# Minibinder design against an RNA polymerase sigma-70 region 4 protein

The target is an RNA polymerase sigma-70 region 4 domain-containing protein from Bacillaceae.

Target sequence: MDDRTITSDDAIFFMDMVNSAKSPNHVPRFYQVKPYYKILDDPNSNEFQRFIKVYNAGIHILKEREQMILDDLYGINKPRITHKKASIPHNITQERVRQICYKAELKIVTYLLRQFKGILK

Starting binder: MNLLEFVVSNTSSPKTLELLADFTIAEQEYAQTFTANPGYKPSKEEIDEDAEDLIEISKLIFEDYEISKKDQKKLIKLIKKGAKELKKKVQ

Predicted structure:
């Protein structure tokens, strides 16, 4: 992962990995586990590095608590942890961590859509 | 009724409704649909946090929908009003 500007395909990859409804590849399902769980356990993979590259490009729009939670859930420079374990330092519920995660990911997706306005639509 | 539903129900501007319908509402409803606890009742603090998040997301795309500054202020005030109304129902 050497020369990295974020491409529209990188943005779509991120949107697919967070199961965003704004992805052109999105298929609505009754229940889904987020696709990124497959790559978060292999931090040396090209897929993980691609995901984290996009995450890092959008992280500046997030509040500190949101960044801390996503870093924990994605395993940034440390082993990733569960939603329940991530909730303890913030004195909130596991469900609230899940909600915060979805909203933070939505903020990044919104940012990406704006960066590629006219291409992604 | 949740915050998003309150805001949508009380918005009359067509461009503001497009902003809420095409992006912010769909993504938030999608996220809430996949929560493990659909009966979750947010605290007063969480309602305020949700309102701030909706304002932040809206600000990211106001220019894309050409929302006038007057209507931007109206939407922000409506979101805050919705949070206030929802907090009255917290036990």

All structures and effects on binding here are estimates from a prediction model, and none has been measured.

Step 1. A31L+E52L ranks lower than the starting design. Position 31, in the binder's helix 2, makes no lasting contact with either side chain. E52, in helix 3, forms a salt bridge with target K63 that uncharged leucine cannot keep, though either swap could be responsible. The parent stays.

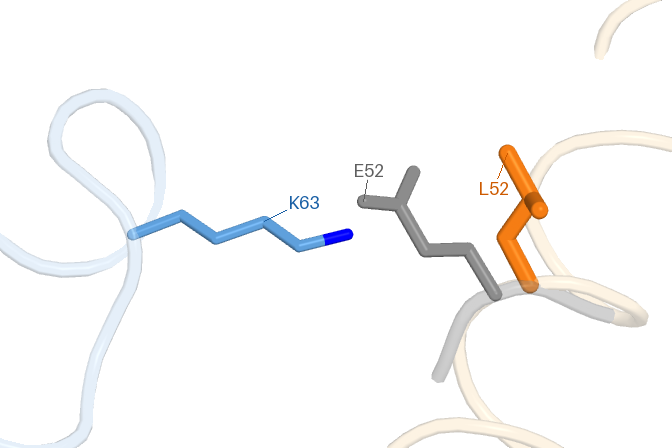
E52L beside target K63, with the old side chain gray, the new one orange and target residues blue. These views use one predicted model apiece and draw its polar contacts as dashes; a bond that most other predictions lack is treated as absent in the text.

Step 2. A31V+N37K+E52M leaves predicted affinity about level, and the parent is kept. N37, in the loop between helices 2 and 3, rests against target E95, which lysine only grazes. V31 stays clear of the target. M52 also gives up the bridge to target K63, so that loss alone probably does not explain step 1.

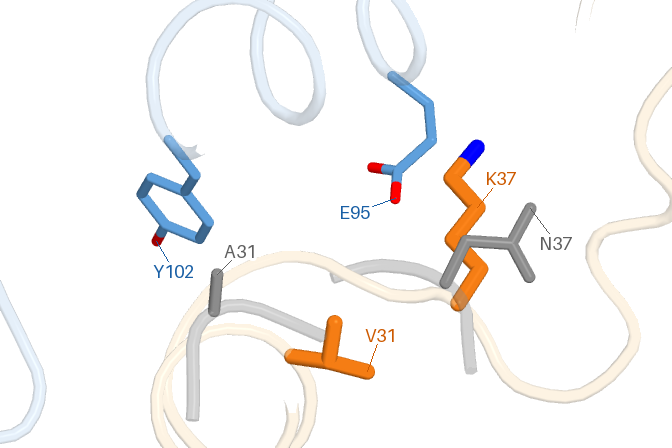
N37K and A31V with target E95 and Y102.

Step 3. Predicted affinity falls with T35G+Y40F+D64E. In the loop, G35 loses a faint contact with target E95 and R98, while F40 keeps target Q99 but leaves E95. In helix 3, E64 loses the aspartate's salt bridges to target R114 and K117 despite having the same charge, suggesting that length matters too.

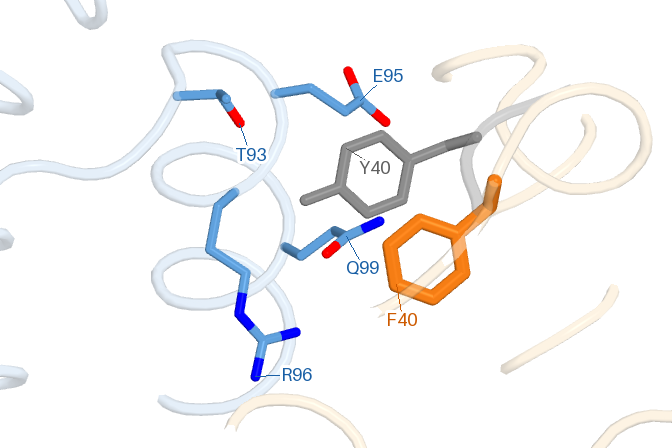
Y40F with target T93, E95, R96 and Q99.

Step 4. D53P+E63Q ranks far worse, and the model cannot place the binder reliably. In the parent's helix 3, D53 pairs with target K63 and K107, and E63 with target R114. The swaps remove these charges, and proline probably disrupts the helix as well.

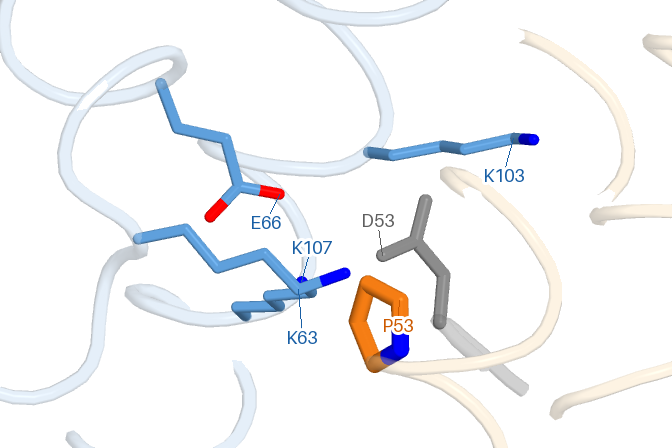
D53P laid onto the parent's pose, with target K63, E66, K103 and K107.

Step 5. Y30H+F34I+E49Q is predicted to bind far more weakly, with no dependable binding mode. Y30 has no stable contact to lose, but loop residue F34 lies against target Y31, and E49 in helix 3 bridges target R65 and R96. Neutral glutamine would pair less well with those arginines.

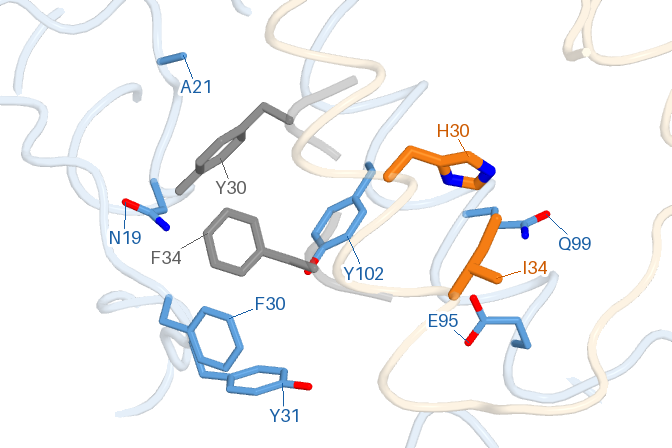
Y30H and F34I laid onto the parent's pose, near target Y31, E95 and Y102.

Step 6. F23T+E49A+I57S is expected to reduce affinity sharply, and its placement is uncertain. E49 again loses its charge. I57 in helix 3 sits against target L106 and K107, and F23 in helix 2 brushes L106. Small polar replacements would likely cover this nonpolar patch poorly.

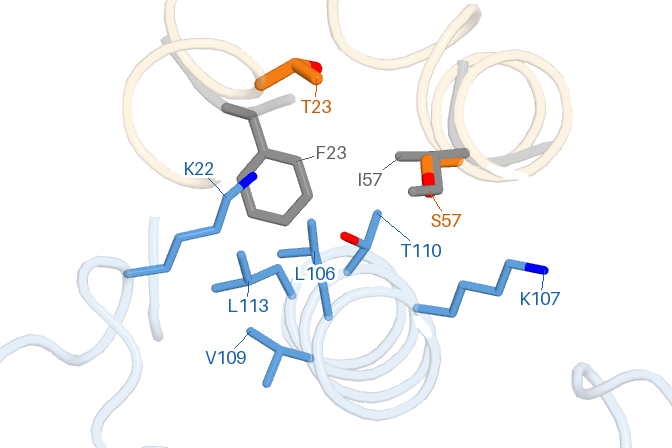
I57S and F23T near target K22, L106, K107 and T110.

Step 7. E27W+N37R+Y40L ranks much lower, and no trustworthy complex emerges. E27 in helix 2 has no lasting contact in the parent, whereas N37 and Y40 hold the loop against target E95 and Q99. Losing the ring at 40 may matter, but the swaps cannot be separated.

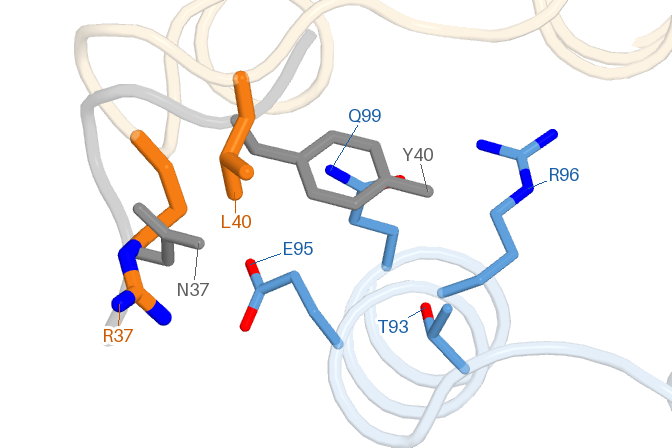
Y40L and N37R with target T93, E95, R96 and Q99.

Step 8. With E46W+I61H, predicted affinity falls steeply and the docking becomes unreliable. E46, early in helix 3, grips target R96 through a salt bridge, packing and a backbone hydrogen bond. Tryptophan adds bulk and removes the charge, while H61 puts a polar ring where isoleucine skims target T110.

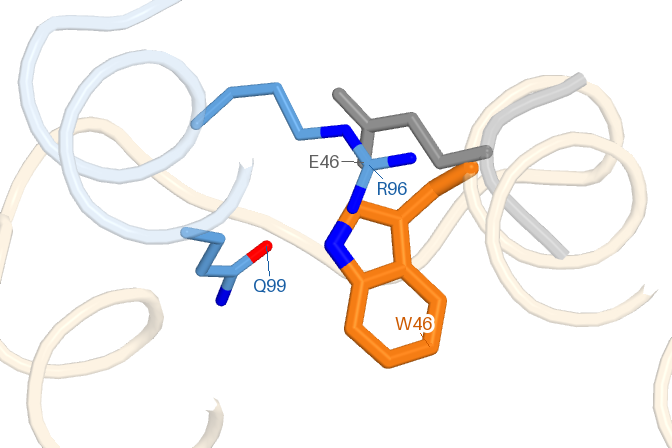
E46W laid onto the parent's pose, with target R96 and Q99.

Step 9. Y30L+Y40Q+I57S also ranks far worse, without a credible bound structure. Y30 has no firm partner, but the other swaps remove the ring lying on target E95 and Q99 and the hydrophobic side chain against target L106. Both echo changes in steps 6 and 7.

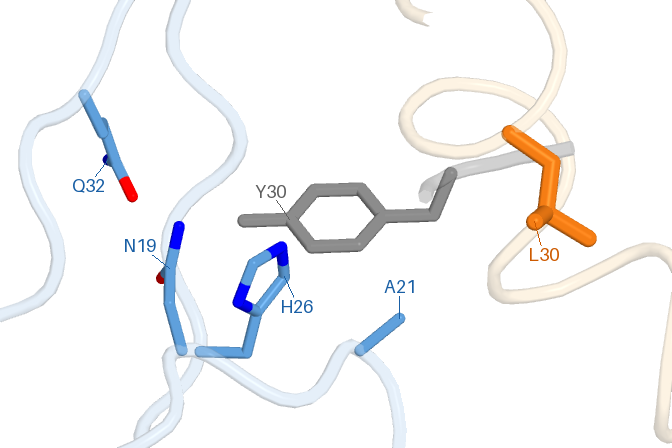
Y30L laid onto the parent's pose, with target N19, A21, H26 and Q32.

Step 10. D22I+T35D+I57V is predicted to bind much more weakly, and the model settles on no arrangement. D22 in helix 2 only grazes target K22, as T35 does target E95 and R98. Valine slightly shortens the side chain against target L106 and K107. These modest contacts do not readily explain so large a drop.

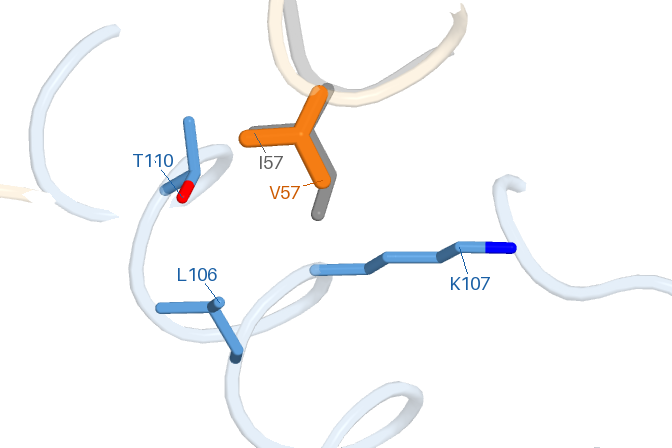
I57V with target L106, K107 and T110.

Step 11. Predicted affinity rises with Y30D+T33N+L60M, which becomes the parent. Where tyrosine had no steady partner, D30 forms a salt bridge with target R98 and lies against Y102. Loop residue N33 lightly touches the target around R29 and Y31. In helix 3, the longer, flexible M60 keeps leucine's contact with target T110, reaches Y111 and adds a backbone hydrogen bond with R114. Both the new charge pair and the wider packing plausibly help.

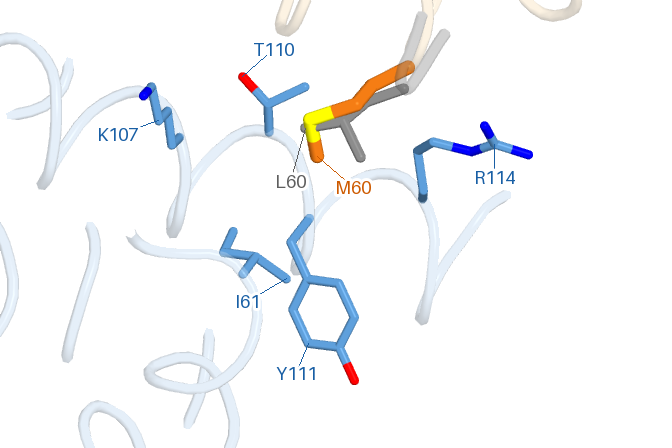
L60M with target I61, K107, T110, Y111 and R114.

Step 12. D22L+F34Q ranks far below the new parent. L22 still touches target K22 but cannot keep the aspartate's salt bridge. F34 now lies on target V33 and K34, and glutamine loses that contact. The bridge from D30 to target R98 also disappears, so the ring may help position its neighbors.

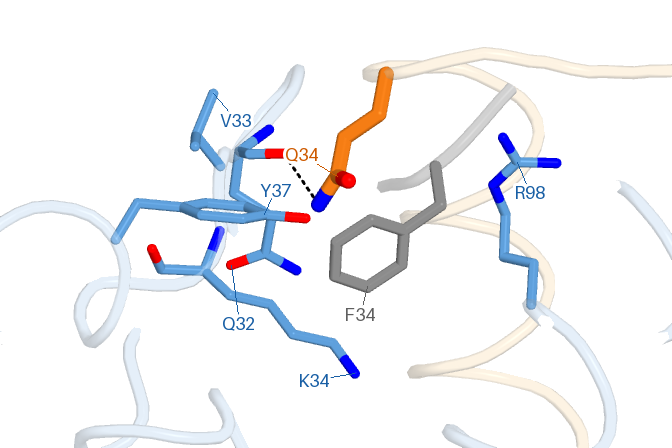
F34Q with target Q32, V33, K34, Y37 and R98.

Step 13. Q32N+D53R is expected to reduce affinity greatly, leaving the binder's position in doubt. Q32 in helix 2 only brushes target R29. D53 sits among target K63, K103 and K107, where arginine would probably be repelled despite the nearby target E66.

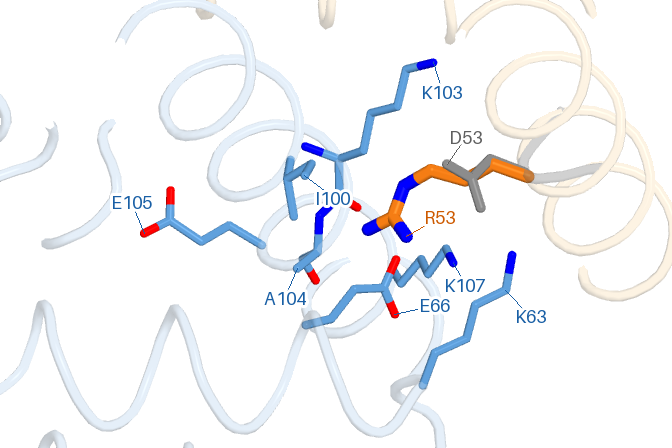
D53R laid onto the parent's pose, with target K63, E66, K103 and K107.

Step 14. E29N+F34I ranks lower. In helix 2, the shorter N29 loses glutamate's hydrogen bond to target H26. I34 leaves target V33 and K34 and merely grazes R98, suggesting that hydrophobicity alone does not replace the ring. D30 again loses its bridge to target R98.

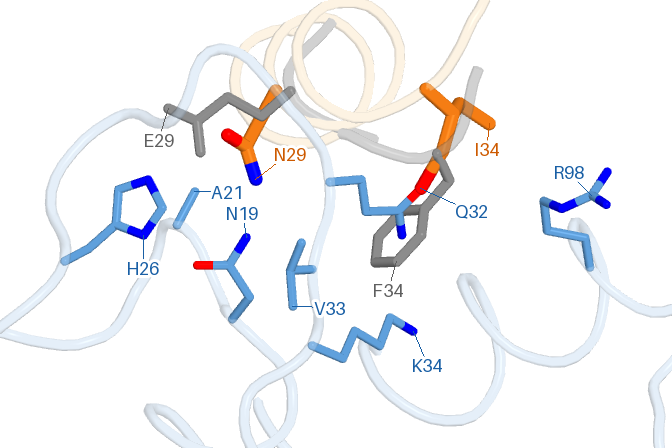
E29N and F34I near target H26, V33, K34 and R98.

Step 15. N37D+D64Q is predicted to bind more tightly and is carried forward. D37 stays against target E95 and gains a backbone hydrogen bond with it, despite their like charges. Q64 trades a salt bridge to target K117 for packing on K117 and L120. Elsewhere, I25 meets target A21, F34 returns to target Y31, and M60 reaches target K107 while losing its hydrogen bond. A closer overall fit may outweigh the lost charge pair.

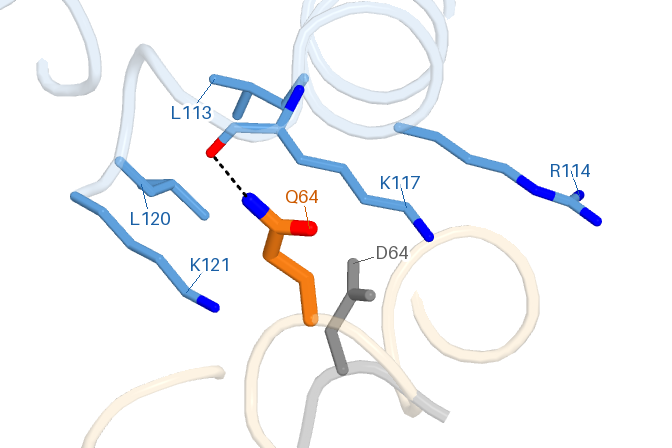
D64Q with target L113, R114, K117, L120 and K121.

Step 16. E27W+E29T ranks far worse than this parent. E27 now rests on target Y102, and tryptophan moves over to K103. T29 loses the hydrogen bond to target H26. The contacts of I25 and F34 and the bridge from D30 to target R98 go too, suggesting that helix 2 and the loop are unseated.

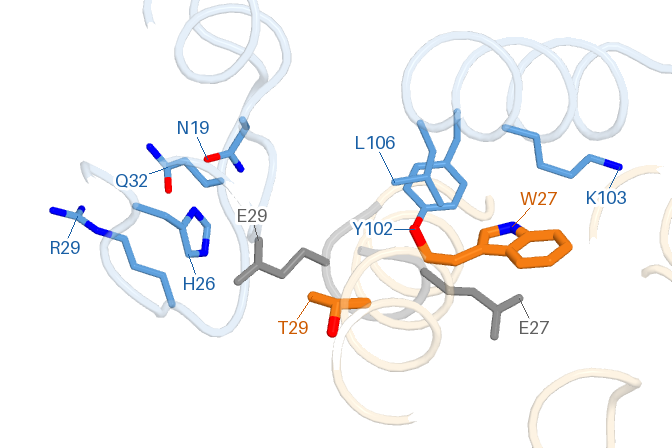
E29T and E27W near target H26, Y102 and K103.

Step 17. F23L+Y40F+E63D ranks about the same and is not adopted. L23 loosens the contact with target L106, while D63 gains a salt bridge to target R114, so the effects may cancel. F40 keeps target E95 and Q99 and exchanges T93 for R96. The tyrosine hydroxyl seems dispensable here, although step 3 included the same swap and ranked lower.

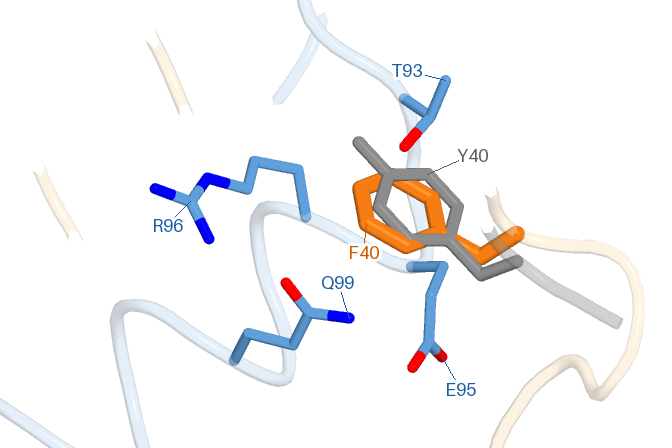
Y40F with target T93, E95, R96 and Q99.

Step 18. Predicted affinity falls with F23Y+D37R+E52Q. Y23 extends from target L106 to K22 and T110. R37 forms a salt bridge with target E95 but comes close to the like-charged R98, and Q52 loses the bridge to target K63. I25, F34 and I57 also give up some packing, which may offset the new contacts.

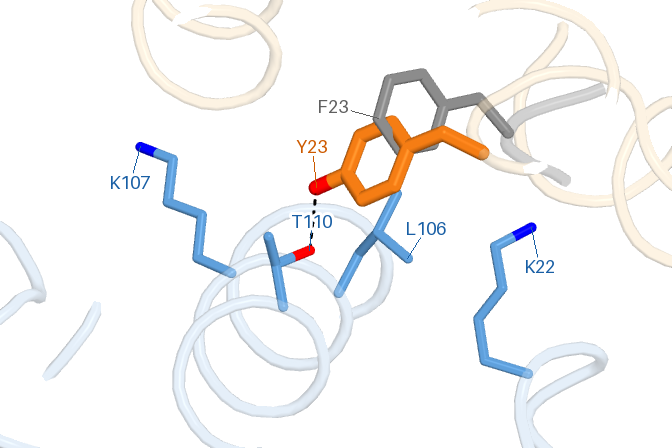
F23Y with target K22, L106, K107 and T110.

The best design is the one from step 15, carrying Y30D+T33N+L60M+N37D+D64Q. It ranks far higher than the start, and its interface is modelled with confidence.

Final binder: MNLLEFVVSNTSSPKTLELLADFTIAEQEDAQNFTADPGYKPSKEEIDEDAEDLIEISKMIFEQYEISKKDQKKLIKLIKKGAKELKKKVQ

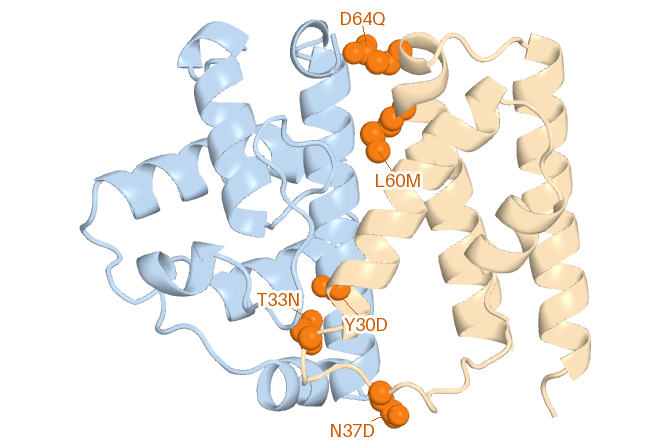
The final complex, with the target pale blue, the binder pale orange and side chains that differ from the start as orange spheres.

The predictions favor an acidic face on the binder's helix 3, with E46, E49, D50, D53 and E56 meeting the basic patch of target K63, R65, R96, K103 and K107. E52 appears more expendable. Further along, they favor hydrophobic I57, M60 and I61 against target L106, T110, Y111 and L113, and accept neutral Q64 against target K117 and L120.

In helix 2 and the loop, they favor D30 for target R98, E29 for target H26, E27 against target Y102, aspartate at 37 and aromatic rings at 34 and 40. Changes to avoid include removing the acids at 46, 49 or 53, shrinking I57, introducing tryptophan at 27 or arginine at 37, and disturbing the bridge from D30 to target R98. Every swap was made alongside others, so these preferences are inferred from combinations.